Client: My target is an HD domain-containing protein from an unclassified Caudoviricetes virus, possibly just one domain of it.

Target: MTDLLLKQFEVTRGSNTIVRNHTTVTNSPPNSYNVGNHVGGCVQTLLLCFPRASTALIRWMAFHDYSEYETGDIVGSAKVKHPTLGKVVKEIEDKIEEEYQILVGYDLTELEKIVVDYVDRAELLLWCFEQYEMGCRTKRFLNMMKRVDQKVLQLKNEFVDERPLQPSAYEMHLHDGVVRLSQVVAARYREANVQL

Starting binder: MSEESVSESLKIVREKLSERLKFVFKWYAKNTPTPEEAVEKFKAQAVLLIEAKVFKEKLALDEENIARFIDEFAEEEYKEVYGQ

Where is the site?

Consultant: It spans the target's helical residues from Lys156 to Gln183 and an intervening loop, Glu162 to Pro167. Two binder helices face it. The binder has 84 residues, so higher numbers always mean the target. All structures and shifts in binding here are predicted, not measured.

Client: How does Phe55 to Met with Lys56 to Leu compare with the start?

Consultant: It probably underperforms. In the second helix, Phe55 rests against Leu153 and Asn157, while Met keeps only Leu153. Position 56 grazes Asp161 either way, but Leu removes a positive charge near that acid. Either change could be responsible.

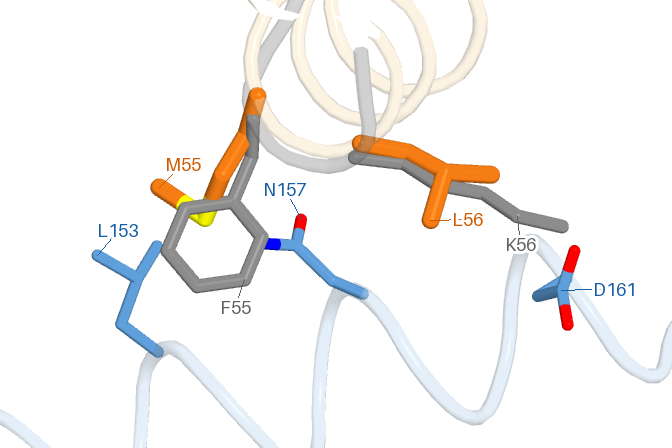
Phe55 to Met and Lys56 to Leu near Leu153, Asn157 and Asp161, with old side chains gray, new ones orange and target residues blue. Dashes in these pictures mark polar contacts in a single prediction; only those that persist from model to model count as bonds in the text.

Client: Is the effect of Gln45 to Asn with Leu48 to Arg positive, negative or null?

Consultant: Strongly negative, by prediction, with no reliable binding pose. In the second helix, Gln45 hydrogen-bonds to His175 and Leu48 nestles against Lys156, Val178 and Val179. Asn may be too short, and Arg brings charge to a greasy patch.

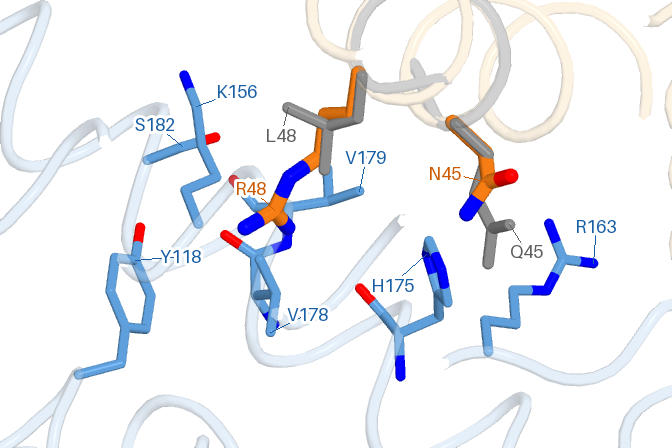
Leu48 to Arg and Gln45 to Asn, overlaid on the earlier pose near Lys156, His175, Val178 and Val179.

Client: Is Trp27 to Tyr with Phe55 to Gln an improvement?

Consultant: No, it is predicted to be roughly equal. Trp27, in the first helix, covers Ala169 and Met172; the smaller Tyr keeps only Met172. Gln55 still touches Leu153 and now hydrogen-bonds to Asn157.

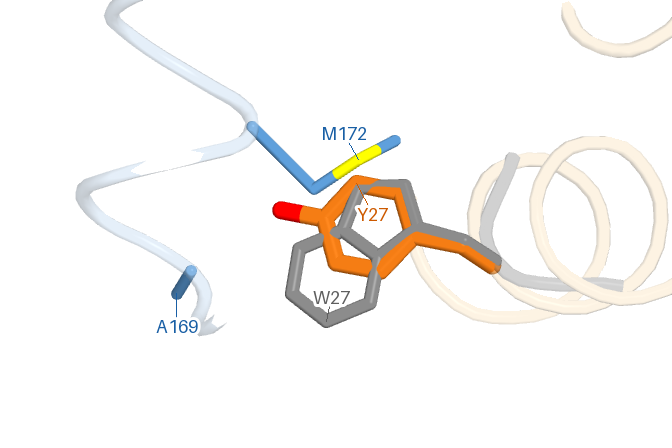
Trp27 to Tyr beside Ala169 and Met172.

Client: Should I expect Glu3 to Ser with Val24 to Ile to boost binding?

Consultant: Yes, a boost is likely, and this mutant becomes the current lead. Position 3 has no lasting target contact. Val24, in the first helix, only brushes Arg163 and Met172, whereas the larger Ile settles against Arg163. Leu49 gains Val160, and Gln45 gains Val179 and shifts its His175 hydrogen bond to the backbone. A snugger fit is plausible, though neither change is isolated.

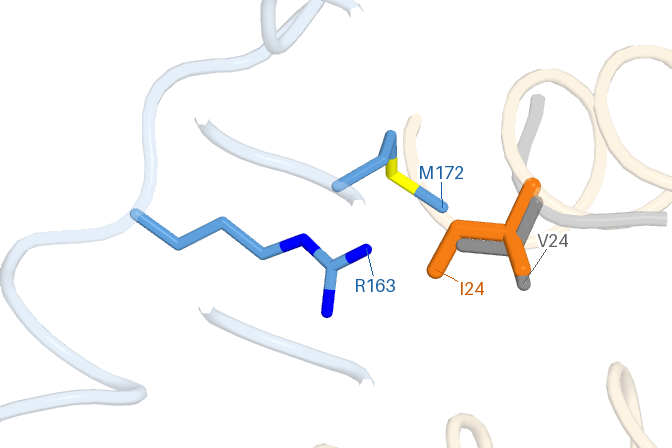
Val24 to Ile beside Arg163 and Met172.

Client: Which way does Phe23 to Leu with Gln45 to Arg shift affinity?

Consultant: Downward; it likely drops sharply, and the pose becomes uncertain. Phe23, in the first helix, lies against the loop's Gln166 and Pro167, and Leu lacks its flat ring. Gln45 hydrogen-bonds to Arg163, Asp176 and the His175 backbone; Arg there might repel Arg163.

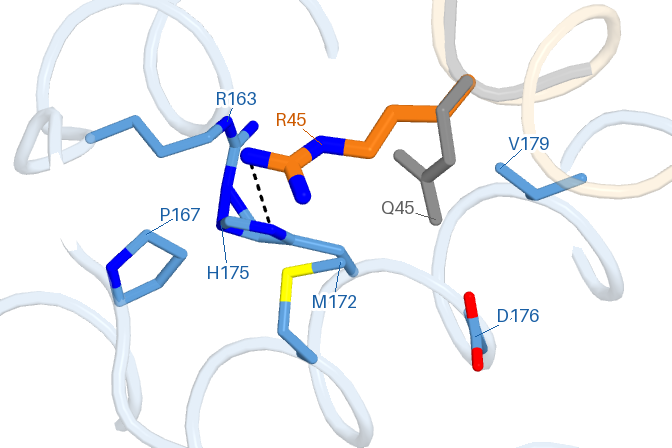
Gln45 to Arg among Arg163, His175, Asp176 and Val179.

Client: Where does Phe23 to Gln with Leu48 to Asp land?

Consultant: Far below the current lead in the predictions, without a dependable pose. Both hydrophobic side chains turn polar, and burying Asp against Val178 and Val179 would presumably be costly.

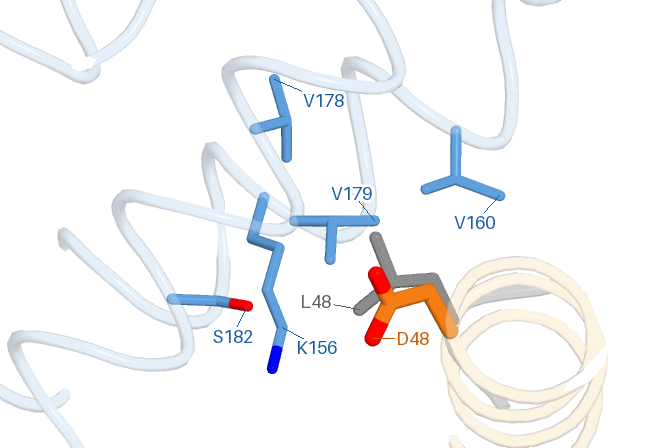
Leu48 to Asp, overlaid on the earlier pose near Lys156, Val178 and Val179.

Client: How does Trp27 to Tyr with Phe55 to Val compare?

Consultant: It probably matches the current lead. Tyr again keeps Met172 without Ala169, Val55 only skims Asn157, and Ile24 loses Arg163. Neither original ring seems essential.

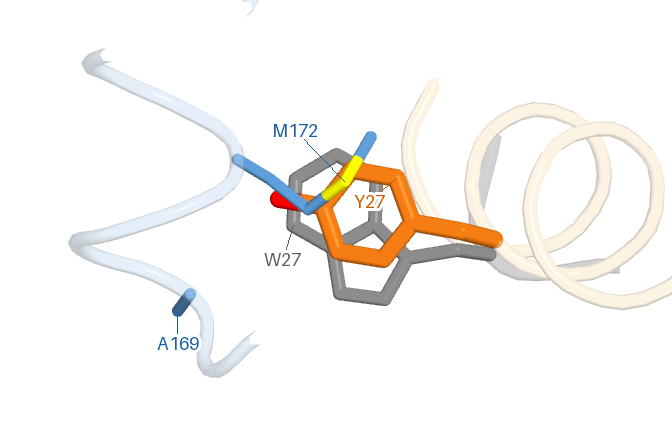
Trp27 to Tyr next to Ala169 and Met172.

Client: What is the effect of Glu19 to Ser with Ala52 to Leu?

Consultant: The predicted effect is negative. Ser19, in the first helix, gives up a faint touch on Leu165. Ala52, in the second, meets Asn157 and Val160, and Leu adds Asp161. But Leu48 trades Val178 for Val160, so the added bulk may displace it.

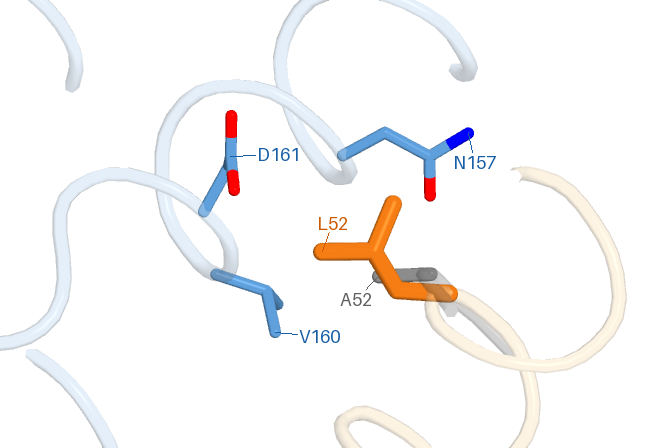
Ala52 to Leu beside Asn157, Val160 and Asp161.

Client: Does Tyr28 to Phe with Ala52 to Ile improve things?

Consultant: No, expect a rough tie. In the first helix, Phe28 keeps Met172 but lacks the hydroxyl that bonds to Asp176. Ile52 adds Lys156, Ile24 gains Met172, and Gln45's hydrogen bonds rearrange. Gains and losses may cancel, but size alone evidently doesn't rule out a residue at 52.

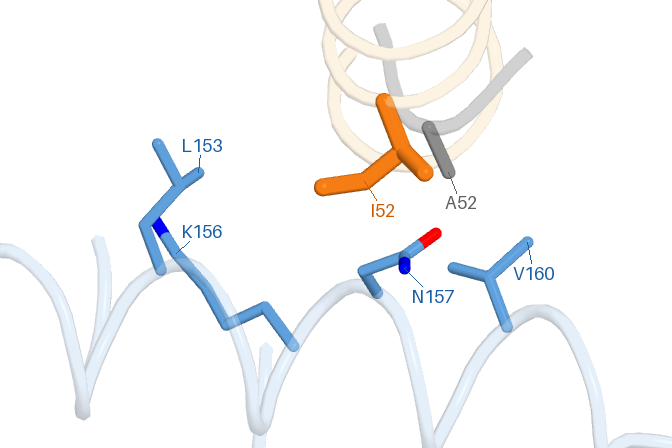
Ala52 to Ile beside Lys156, Asn157 and Val160.

Client: Should Phe23 to Leu with Phe55 to Ser boost binding?

Consultant: No, expect a steep decline. Leu23 touches Leu165 instead of Gln166 and Pro167, and Tyr28 fits less closely against Asp176. Ser55 hydrogen-bonds to Asn157. Since Gln and Val seem tolerated at 55, losing the ring at 23 is the likelier cause.

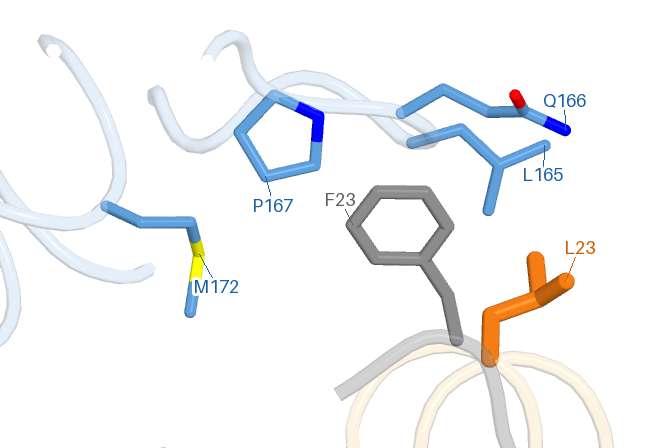
Phe23 to Leu near Leu165, Gln166 and Pro167.

Client: Which direction for Ile24 to Leu with Lys56 to Leu?

Consultant: Downward; affinity likely falls. Leu24 leans on Met172 rather than Arg163. Leu56 still touches Asp161 but cannot form the salt bridge Lys makes in the current lead. Both mutants with Leu56 rank lower, suggesting that the charge helps.

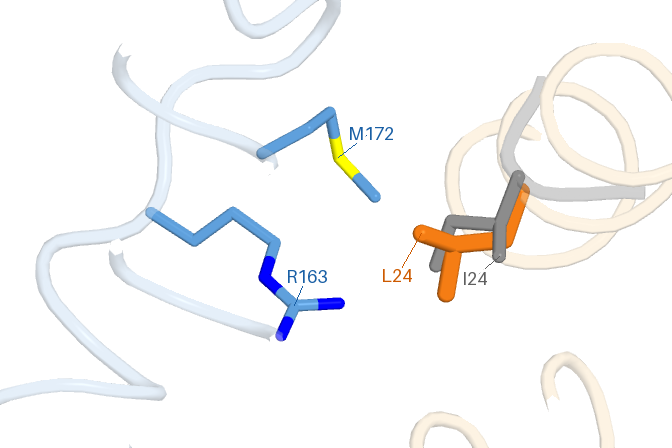
Ile24 to Leu beside Arg163 and Met172.

Client: Where does Ser5 to Thr with Gln45 to Leu land?

Consultant: Above the current lead, by prediction, so both changes carry forward. Position 5 stays clear of the target. Leu45 gives up Gln's hydrogen bonds but still lies against His175 and Val179, perhaps more favorably because it has no polar group to strip of water. Arg20 gains a hydrogen bond to the Val160 backbone and Lys53 a salt bridge with Asp161, although Ile24 loosens from Arg163 and Ala52 from Val160.

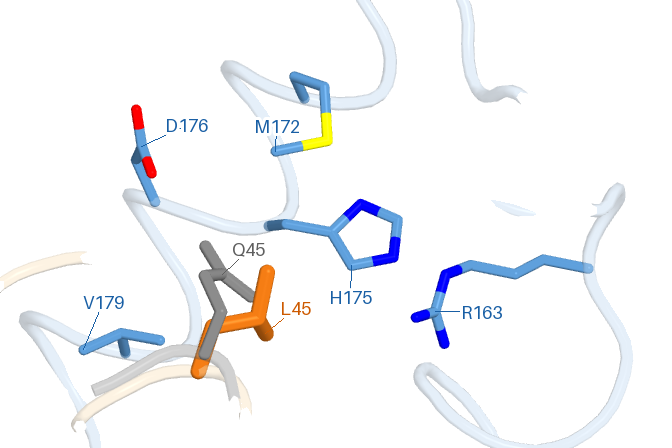
Gln45 to Leu among Arg163, His175, Asp176 and Val179.

Client: How does Arg20 to Gln with Lys53 to Asn compare?

Consultant: It probably underperforms badly, and no trustworthy pose emerges. Arg20, in the first helix, reaches the Val160 backbone and lies along Leu165 and Arg163, despite the like charge. Lys53, in the second, pairs with Asp161. Shorter, neutral side chains presumably cannot maintain these links.

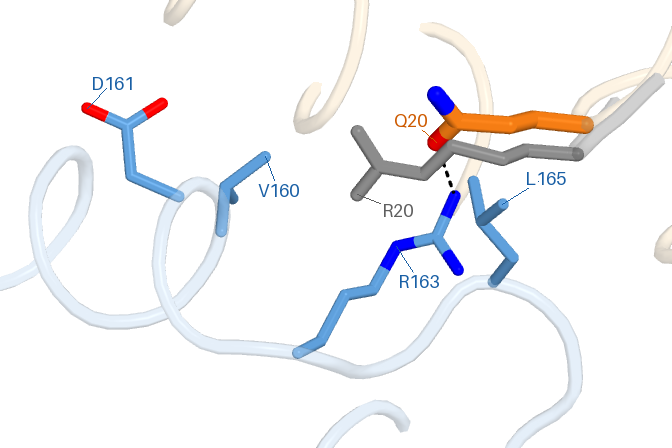
Arg20 to Gln near Val160, Asp161, Arg163 and Leu165.

Client: Is Phe23 to Glu with Ala44 to Glu positive or negative?

Consultant: Very negative in the modelling, with no settled pose. Glu23 replaces the ring against Pro167 with a charge. Ala44, in the second helix, sits just within reach of Val179 and Gln183, where Glu may also fit poorly.

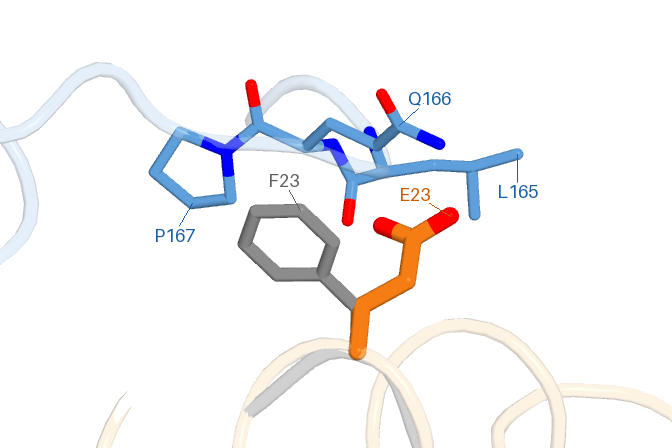
Phe23 to Glu, overlaid on the earlier pose near Leu165, Gln166 and Pro167.

Client: Is Ile24 to Val with Leu48 to Tyr an improvement?

Consultant: No, it is predicted to be a large step backward. Val24 only grazes Arg163. Tyr48 keeps Leu's partners, adds Val160 and His175, and hydrogen-bonds to the Lys156 backbone. Yet Leu45 loses Val179, Glu19 loses Leu165, and the Lys53 salt bridge breaks, so the ring may disturb the wider fit.

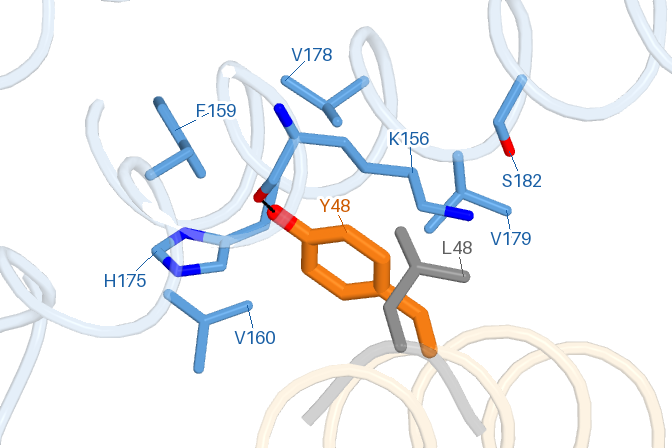
Leu48 to Tyr among Lys156, Val160, His175, Val178 and Val179.

Client: Should I expect a boost from Glu19 to Gln with Leu45 to Phe?

Consultant: No, expect a large decline. Gln19 draws away from Leu165. Phe45 adds Val160 and Arg163, but Leu49 loses Val160 and Lys53 its salt bridge. The ring may be crowding its neighbors.

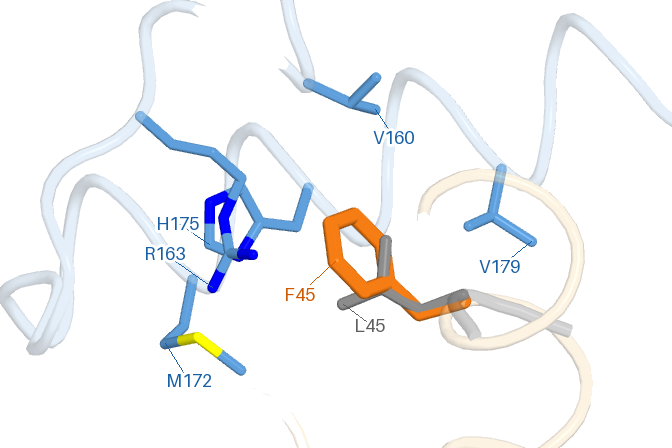
Leu45 to Phe among Val160, Arg163, His175 and Val179.

Client: Which way does Arg20 to His with Leu48 to Met move affinity?

Consultant: Downward; it likely drops a long way. His20 hydrogen-bonds to Arg163 and the Leu165 backbone instead of the Val160 backbone. Met48 keeps Leu's partners and adds Val160, while the Lys53 salt bridge and Glu19's contact with Leu165 disappear. The contacts don't fully explain so large a drop.

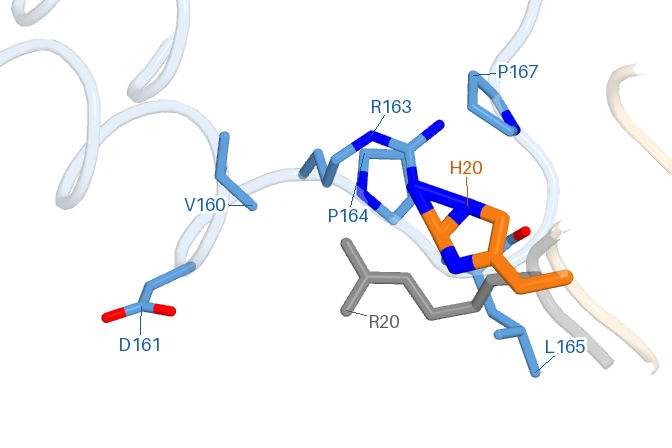
Arg20 to His near Val160, Arg163 and Leu165.

Client: Which design is best overall?

Consultant: The one combining Glu3 to Ser, Ser5 to Thr, Val24 to Ile and Gln45 to Leu. It is predicted to bind far better than the start, with a confidently modelled interface.

Final binder: MSSETVSESLKIVREKLSERLKFIFKWYAKNTPTPEEAVEKFKALAVLLIEAKVFKEKLALDEENIARFIDEFAEEEYKEVYGQ

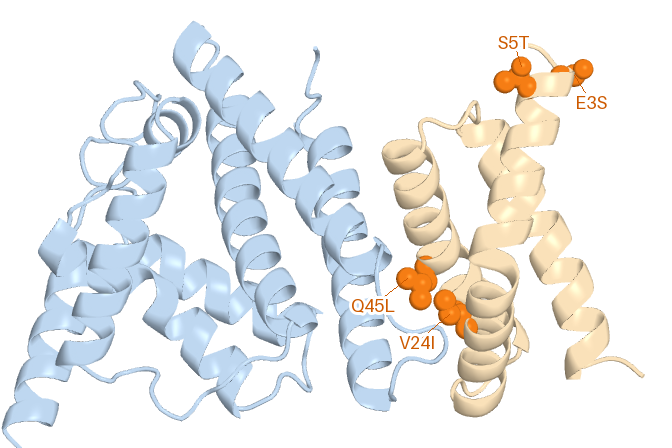
The final complex, with the target pale blue, the binder pale orange and side chains that differ from the start as orange spheres.

Client: What does this target want from a binder?

Consultant: The predictions favor an aromatic Phe23 against Gln166 and Pro167, and medium-sized hydrophobic leucines at 45 and 48 over His175, Val178 and Val179, with Leu49 on Val160. They also favor Ile at 24, a long Arg20 reaching the Val160 backbone, and positive Lys53 and Lys56 facing Asp161 and, for Lys56, Glu162. Rings at 27 and 28 cover Met172 and appear to allow some variation, as does position 55.

Because changes come in pairs, each preference is an inference. The predictions argue against replacing Phe23 or Leu48, putting Asn, Arg or Phe at 45, shortening Arg20, or removing the positive charges near Asp161. Extra contacts from a bulkier side chain are no gain in themselves, especially when its neighbors lose theirs.